What does a nanobody need in order to hold on to an ArpU family transcriptional regulator from Listeria, a protein linked to phage packaging and lysis? The target chain, which may be one domain of the full protein, reads: MEQLLPNVADIQYMPTVRAFKRLIESYQLQRKYEKFDKWPAVLSDYQLADDGCDPFGLGRTINQLDPLFREIIIKSFFYKKQDIAVMYDLPYEIAQFKRLKKKAVIEVAALLEIVVLKQA

The starting binder, a nanobody of 118 residues, reads: EVQLVESGGGLVQPGGSLRLSCTASGMDIDDQDVGWYRQAPGNQRELAATILVNGKRFYADSVKGRFTISRDKNTVYLQMNSLKPEDTAVYYCHLIAWIEDTEFNDYWGQGTQVTVSS

The two are predicted to dock like this:
Amino acid sequence: MEQLLPNVADIQYMPTVRAFKRLIESYQLQRKYEKFDKWPAVLSDYQLADDGCDPFGLGRTINQLDPLFREIIIKSFFYKKQDIAVMYDLPYEIAQFKRLKKKAVIEVAALLEIVVLKQA
Amino acid sequence: EVQLVESGGGLVQPGGSLRLSCTASGMDIDDQDVGWYRQAPGNQRELAATILVNGKRFYADSVKGRFTISRDKNTVYLQMNSLKPEDTAVYYCHLIAWIEDTEFNDYWGQGTQVTVSS
């Protein structure tokens, strides 16, 4: 039996991005309440350090992504850089980059089980 | 004025159960993110469980399998089973009230004491 994963066509992308951004706000707020920096140290290949505070398992989840997706997620959502700034060090044209960013967001949201699906 | 009210704390023996409740006055919380935090003496406050507006639940590793967060209308519950002495803490309800896309206010309850003592 094939395991069904959310098809991109079944996903409401912008509501999913909003859910992910809100989870990041909550993650950073919890880290603040525990007197940690807004995000952990960023190590080689954009791995997030295990500093003992990982609300929702967000850092562990980001570390499961391919290094390119980690870089896109961290720069776009932790550093809050615009696409042009994130692309500066990457060898992709804007259309390719936007497709990669969409894939990265969908993958991390799926791992966190926060993807927003279209209603039937 | 938004006020969060916790109830259900108390003294229980190890292995026992308690159910905490959190309600809000001044706003509905059925479409907001709600968490249960706890703080033992001498420790930092830590997040024990969260329920998101979409129903997704998250748990700290230390409580997984023993605690269940749930929502019924405007009440959020924390069912705590198989309680251990290390679960002794003041438990706080925490509300994130989203204003816009990522803007929010957050609110805390007064806390309810949970004591697990043999």

How does it sit? Mostly on target helices, with CDR3 along the stretch from Lys21 to Tyr33 and CDR2 reaching Leu23, Phe56 and Glu113. In CDR3, Ile96, Trp98, Thr102 and Phe104 supply side-chain contacts; in CDR2, Leu52, Lys56 and Phe58 do. Framework residues Tyr37, Leu47 and Trp108 fill in around Gln30, Phe56 and Tyr33. Binder numbers simply count along the chain. Every structure and every verdict on binding here is computed; nothing has been measured in a laboratory.

Binder Asn54 only grazes the target's Glu113 and Ile114, while its neighbor Lys56 lies against Glu113 and forms a salt bridge with it. Would you be so kind as to tell me whether the variant with isoleucine in place of Asn54 and arginine in place of Lys56 is predicted to bind more tightly or more loosely than the starting design?

More tightly, by prediction, so both swaps carry forward. Ile54 now rests on Ile114, and Arg56 touches Glu113 and Ile114 while hydrogen-bonding to the backbone of Leu112. Tyr37 loses its hydrogen bond to Gln30. A greasy side chain probably suits Ile114 better than a polar one.

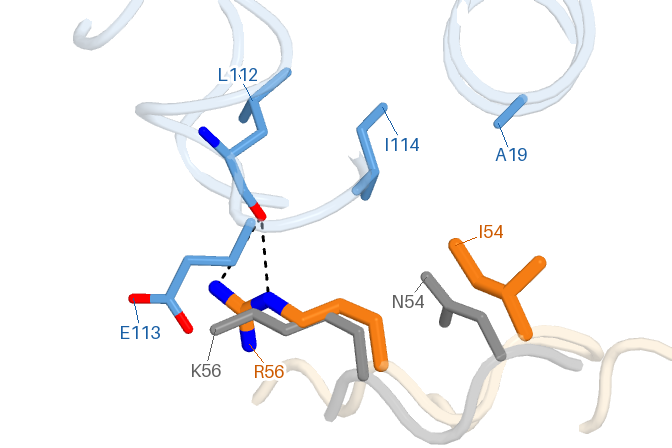
Isoleucine in place of Asn54 and arginine in place of Lys56, near target residues Ala19, Leu112, Glu113 and Ile114; old side chains are gray, new ones orange and target residues blue. Here and below, any dashes link polar atoms that lie close in one sampled model; the text counts only contacts that most of the models share.

Ile54 rests on Ile114, and Asp101 in CDR3 makes a backbone hydrogen bond to Arg22. Good or bad for predicted binding: phenylalanine in place of Ile54 with tryptophan in place of Asp101?

Bad, and by a large predicted margin; the running best stays. Yet Phe54 touches Ala19 and Ile114, and Trp101 keeps the backbone bond while covering Met14, Arg18 and Lys21. Leu52 does let go of Leu23. One possible cost is the loss of a negative charge near Arg18 and Lys21.

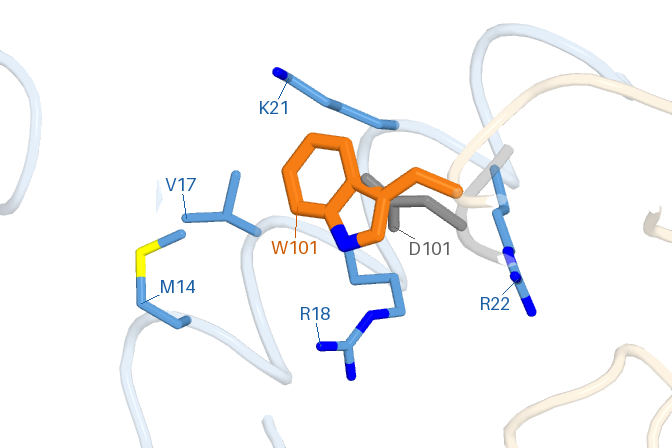
Tryptophan in place of Asp101, near target residues Met14, Arg18, Lys21 and Arg22.

Ile96 nestles against Ser26 and Leu29, and Trp98 lies over Arg22 and Glu25. What's the effect on predicted binding, of glutamine in place of Ile96 and glutamine in place of Trp98?

Negative, strongly so in the prediction, and neither swap is kept. The model finds no placement it trusts, so there are no new contacts to read. Polar glutamines are probably poor substitutes for two large hydrophobic side chains here.

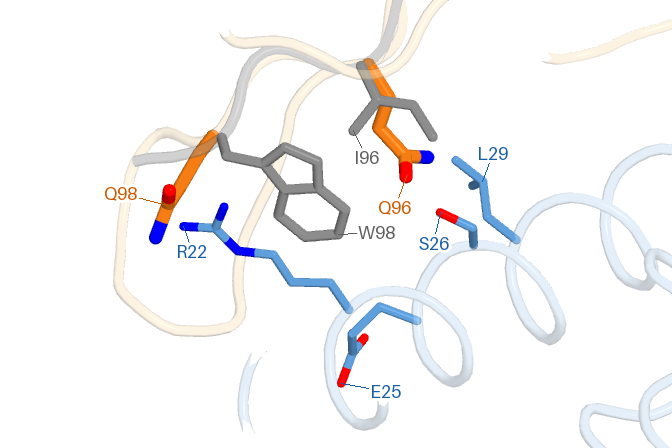
Glutamine in place of Ile96 and of Trp98, laid onto the earlier design's pose, near target residues Arg22, Glu25, Ser26 and Leu29.

Leu52 in CDR2 presses on Leu23, and His94 at the start of CDR3 lightly brushes Leu29 and Tyr33. What happens to predicted binding if we go with aspartate in place of Leu52 and phenylalanine in place of His94?

It gets much weaker in the prediction, and the running best is unchanged. Again the modelled complex is not dependable. A negative charge facing Leu23 is a likely problem, though the pair can't be separated.

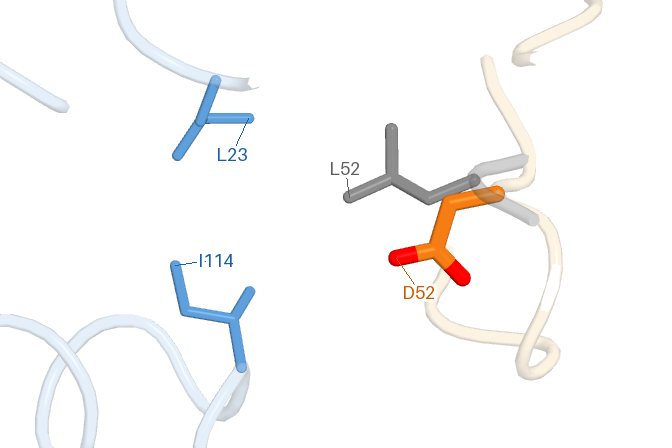
Aspartate in place of Leu52, laid onto the earlier design's pose, near target residues Leu23 and Ile114.

Leu52 is still on Leu23, and Thr102 in CDR3 sits against Lys21 and Glu25. Would the variant with alanine in place of Leu52 and valine in place of Thr102 bind the target better or worse than the running best, by prediction?

Far worse than the running best, the model expects, so neither swap is adopted. No reliable pose emerges. Alanine is smaller than leucine and probably covers less of Leu23, but valine's share of the blame is unknown.

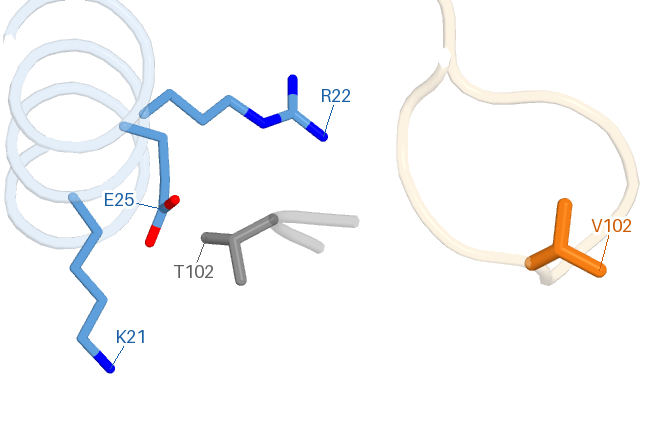
Valine in place of Thr102, laid onto the earlier design's pose, near target residues Lys21, Arg22 and Glu25.

Arg56 hydrogen-bonds to the backbone of Leu112 and touches Glu113 and Ile114; Phe58, also in CDR2, fits against Leu23 and Phe56. Is the variant with proline in place of Arg56 and valine in place of Phe58 predicted to bind more tightly or more loosely than the running best?

Much more loosely, unfortunately, according to the prediction, and the running best holds. The model can't place this variant with any certainty. Proline's side chain can't make arginine's hydrogen bond, which may be part of the loss.

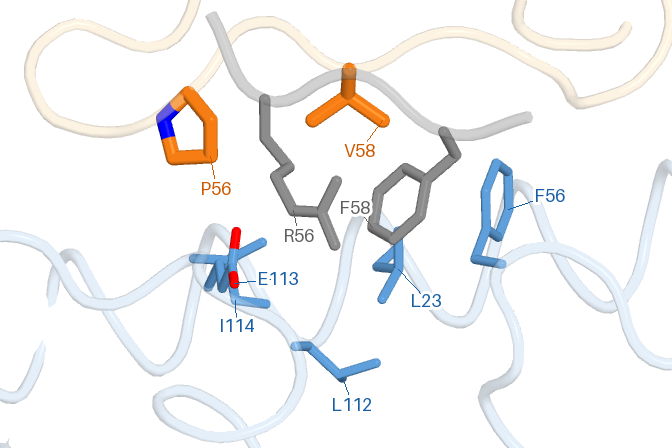
Proline in place of Arg56 and valine in place of Phe58, near target residues Leu23, Phe56, Leu112, Glu113 and Ile114.

Good or bad for predicted binding: isoleucine in place of Leu52, which covers Leu23, together with glycine in place of Phe58, which covers Leu23 and Phe56?

Bad, plainly though not drastically, in the prediction; both swaps are dropped. Ile52 reaches Leu23 and Phe56, and Asp33 gains a hydrogen bond to Ser26, but Gly58 has no steady contact and Arg56 slips off Glu113. Glycine has no side chain to fill the space phenylalanine held, a likely cost.

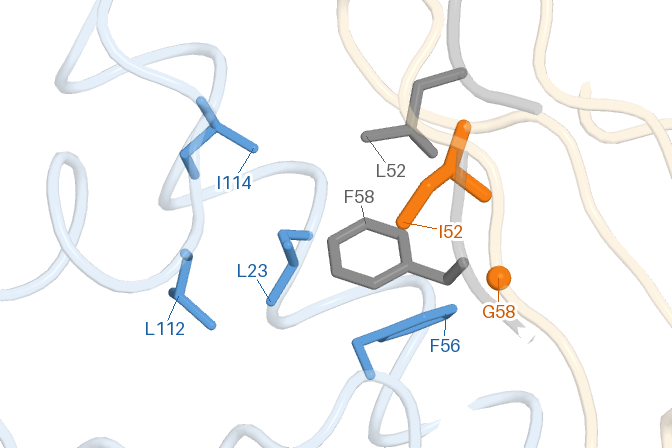
Isoleucine in place of Leu52 and glycine in place of Phe58, near target residues Leu23, Phe56, Leu112 and Ile114.

Phe58 keeps its place on Leu23 and Phe56, and Phe104 in CDR3 rests on Leu29. What's the effect on predicted binding, of methionine in place of Phe58 and arginine in place of Phe104?

Negative, and heavily so as modelled; nothing carries forward. The predicted pose is too uncertain to describe contacts. Putting a positive charge where an aromatic ring met Leu29 is a plausible reason, but methionine may matter too.

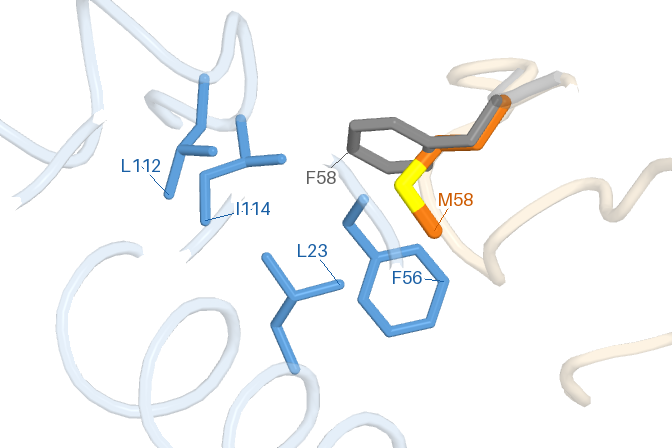
Methionine in place of Phe58, laid onto the earlier design's pose, near target residues Leu23, Phe56, Leu112 and Ile114.

Val53 and Arg57 both belong to CDR2, and neither makes a steady contact with the target. What happens to predicted binding if we go with alanine in place of Val53 and lysine in place of Arg57?

It improves, the model predicts, and both swaps join the running best. Yet Ala53 and Lys57 make no steady contact either. The contacts leave this gain unexplained.

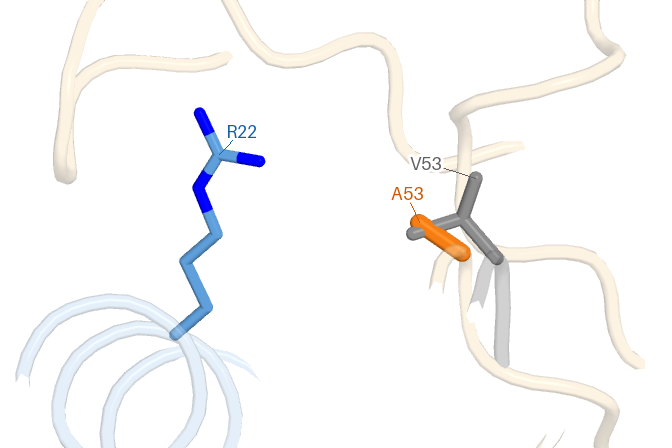
Alanine in place of Val53, near target residue Arg22.

Leu52 covers Leu23, while Asp106, late in CDR3, touches Leu29 and hydrogen-bonds to Tyr33. Would the variant with isoleucine in place of Leu52 and valine in place of Asp106 bind better or worse than the running best, by prediction?

Better than the running best, in the model's estimate, so both swaps are kept. Ile52 only skims Leu23 and Ile114, and Val106 only skims Leu29 and Tyr33. Elsewhere Gln44 settles on Glu34, Ile54 reaches Val116 and His94 hydrogen-bonds to Tyr33, while Thr50 leaves Phe56. Removing a charge from beside Leu29 may help, but the pair shares the credit.

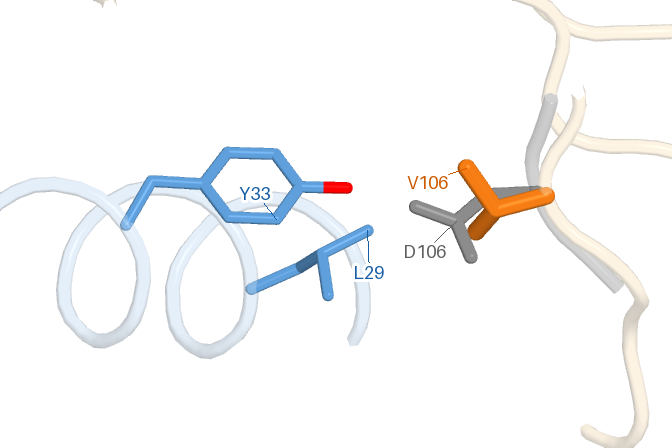
Valine in place of Asp106, near target residues Leu29 and Tyr33.

Arg56 now has a salt bridge with Glu113 as well as its contact with Ile114 and its hydrogen bond to the backbone of Leu112; Thr102 remains on Lys21 and Glu25. Is the variant with histidine in place of Arg56 and histidine in place of Thr102 predicted to bind more tightly or more loosely than the running best?

Far more loosely, the prediction says, and the running best stands. No trustworthy pose comes back. Histidine is shorter than arginine and often uncharged, so it is probably a weaker partner for Glu113.

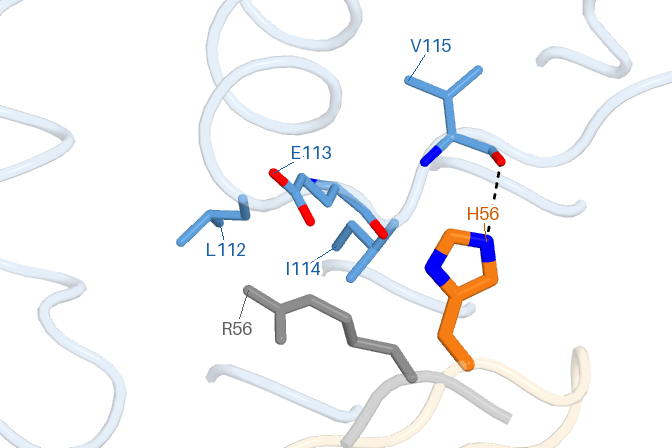
Histidine in place of Arg56, near target residues Leu112, Glu113, Ile114 and Val115.

Phe58 now touches Leu23, Phe56 and Ile114, and Trp98 still covers Arg22 and Glu25. Good or bad for predicted binding: isoleucine in place of Phe58 with histidine in place of Trp98?

Bad, with a large predicted loss, so neither is taken up. The model gives no firm picture of the contacts. Both replacements are smaller than the aromatic residues they displace, which probably leaves the target less well covered.

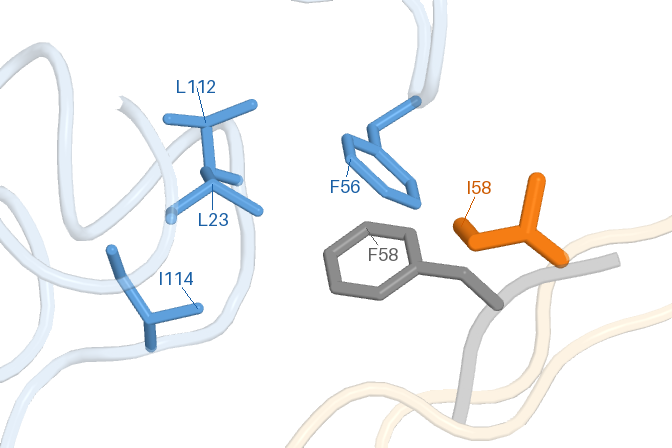
Isoleucine in place of Phe58, near target residues Leu23, Phe56, Leu112 and Ile114.

Ala53 just grazes Arg22, while Arg56 holds Glu113, Ile114 and the backbone of Leu112. What's the effect on predicted binding, of tyrosine in place of Ala53 and serine in place of Arg56?

Neutral, as far as the model can tell, and the running best stays as it was. Tyr53 covers Ala19 and Arg22 and hydrogen-bonds to the backbone of Ala19; Ser56 hydrogen-bonds to the backbone of Glu113. Asp101 trades its contact with Arg18 for a salt bridge with Lys21, and Ile54 leaves Ala19. The larger tyrosine may make up for what the small serine gives away.

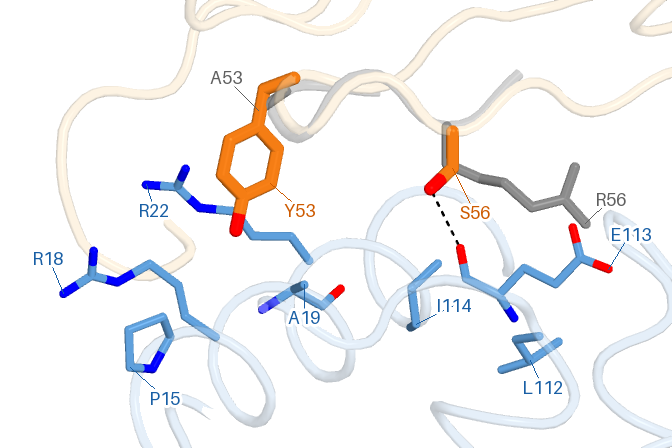
Tyrosine in place of Ala53 and serine in place of Arg56, near target residues Ala19, Arg22, Leu112, Glu113 and Ile114.

Phe58 sits on Leu23, Phe56 and Ile114, and Glu100 in CDR3 makes a backbone hydrogen bond to Arg22. What happens to predicted binding if we go with isoleucine in place of Phe58 and glutamine in place of Glu100?

It gets weaker, by a plain margin in the prediction, and both swaps are set aside. Gln100 keeps the backbone bond, but Ile58 touches only Phe56. Arg56 gains a hydrogen bond to the backbone of Glu113 and leaves Ile114, and Phe104 leaves Leu29. Isoleucine, smaller and not aromatic, probably fills the site less well.

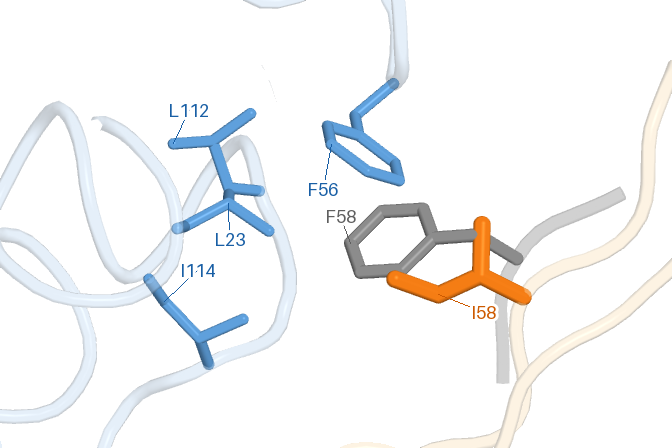
Isoleucine in place of Phe58, in the variant that also has glutamine in place of Glu100, near target residues Leu23, Phe56, Leu112 and Ile114.

Phe58 has the same three neighbors, and Val106 lightly meets Leu29 and Tyr33. Would the variant with isoleucine in place of Phe58 and threonine in place of Val106 bind better or worse than the running best, by prediction?

Worse than the running best, the model expects, so the swaps are not kept. Ile58 again touches only Phe56, Arg56 again leaves Ile114, and Thr106 grazes the same residues as valine did. The smaller side chain at 58 is the likelier cause, though threonine isn't cleared.

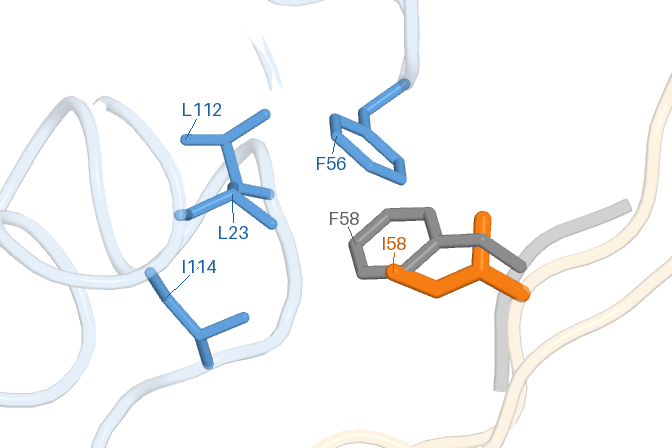
Isoleucine in place of Phe58, in the variant that also has threonine in place of Val106, near target residues Leu23, Phe56, Leu112 and Ile114.

Ile54 lies among Ala19, Ile114 and Val116, and His94 touches and hydrogen-bonds to Tyr33. Is the variant with tryptophan in place of Ile54 and threonine in place of His94 predicted to bind more tightly or more loosely than the running best?

Much more loosely, on the model's reckoning, and the running best remains. Trp54 keeps only Ala19, and Thr94 has no steady contact. Ile52 gains Ile114, but Ile96 leaves Leu29 and Asp101 leaves Arg18. Tryptophan may simply be too bulky for the space isoleucine fills.

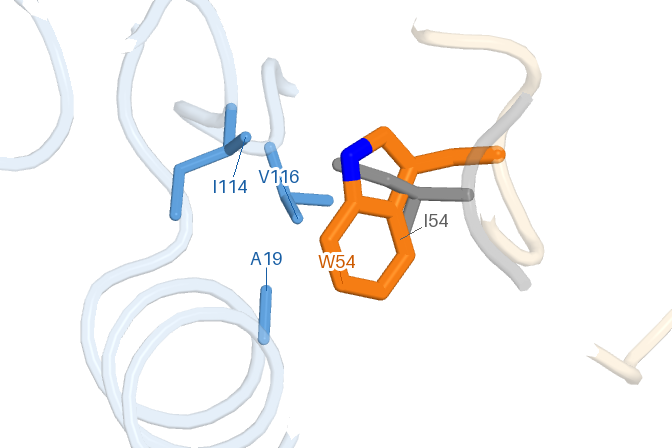
Tryptophan in place of Ile54, near target residues Ala19, Ile114 and Val116.

Arg56 still holds Glu113, Ile114 and the backbone of Leu112, and Phe104 rests on Glu25 and Leu29. Good or bad for predicted binding: valine in place of Arg56 with alanine in place of Phe104?

Bad, by a wide margin in the prediction, so neither swap is kept. The modelled pose can't be relied on. Valine has no charge to offer Glu113, and alanine is far smaller than phenylalanine; either could plausibly hurt.

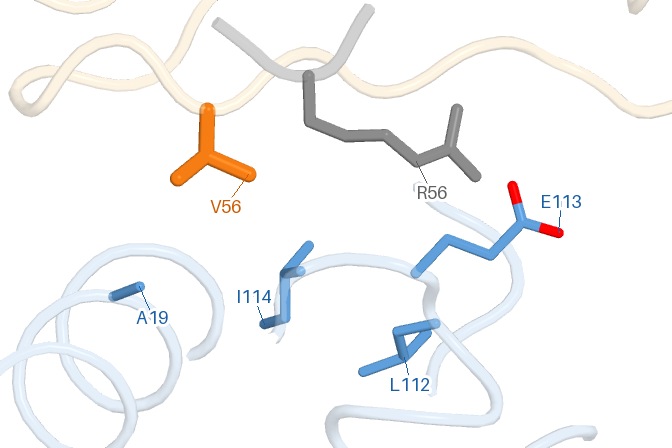
Valine in place of Arg56, near target residues Ala19, Leu112, Glu113 and Ile114.

Asp101 touches Arg18 and makes a backbone hydrogen bond to Arg22, and Phe104 keeps Glu25 and Leu29. What's the effect on predicted binding, of threonine in place of Asp101 and leucine in place of Phe104?

Negative, with a large drop predicted, and the running best is untouched. Leu104 retains both contacts, but Thr101 has none that are steady. Gln44, Leu47 and His94 also lose their contacts with Glu34, Gln30 and Tyr33. Losing a negative charge beside Arg18 is a reasonable suspect.

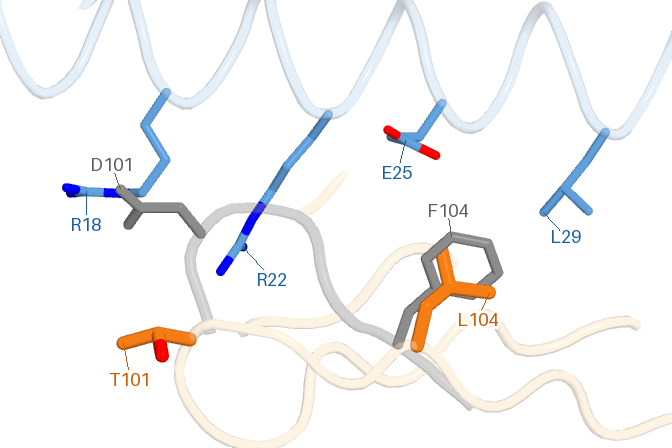
Threonine in place of Asp101 and leucine in place of Phe104, near target residues Arg18, Arg22, Glu25 and Leu29.

Which design comes out on top? The one with isoleucine at 52, 54 and 1 more set of changes: alanine at 53, arginine at 56, lysine at 57 and valine at 106. It is predicted to bind far better than the starting design, with a confidently modelled interface, and it reads: EVQLVESGGGLVQPGGSLRLSCTASGMDIDDQDVGWYRQAPGNQRELAATIIAIGRKFYADSVKGRFTISRDKNTVYLQMNSLKPEDTAVYYCHLIAWIEDTEFNVYWGQGTQVTVSS

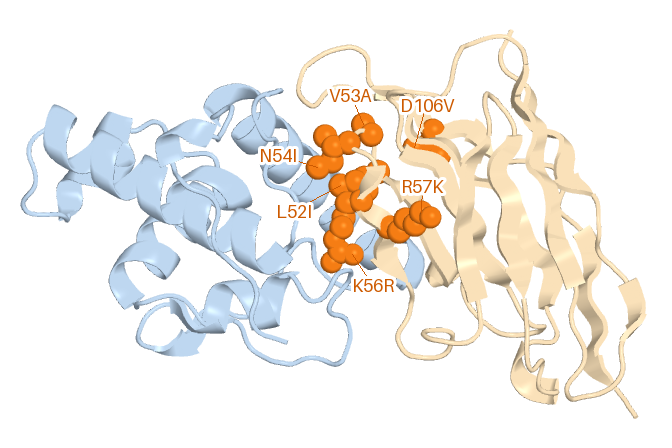
The whole final complex, with the target in pale blue, the binder in pale orange and the side chains that differ from the start as orange spheres.

So what does this target want from a binder? The predictions favor a greasy, mid-sized side chain at 54, facing Ala19, Ile114 and Val116; isoleucine serves, while the variants with phenylalanine or tryptophan there fare badly. At 56 they favor arginine, long and positive, beside Glu113, although serine paired with Tyr53 roughly breaks even. At 58 they favor phenylalanine: valine, glycine, methionine and isoleucine all appear in losing variants, always with a second swap.

In CDR3, the predictions favor keeping Ile96 and Trp98 as hydrophobic cover, Asp101 as a negative charge near Arg18 and Lys21, and Thr102 against Lys21 and Glu25. An aromatic at 104 looks safest: arginine and alanine sit in losing variants, and leucine holds its contacts but is never tested alone. His94 is also worth keeping for Tyr33. Position 52 seems to want leucine or isoleucine, and 106 accepts valine.

What is best avoided? Charge or polarity against the greasy patches around Leu23 and Leu29, and small side chains where large ones provide cover. Since every variant pairs two swaps, each of these lessons is a lead to test singly, not a settled rule.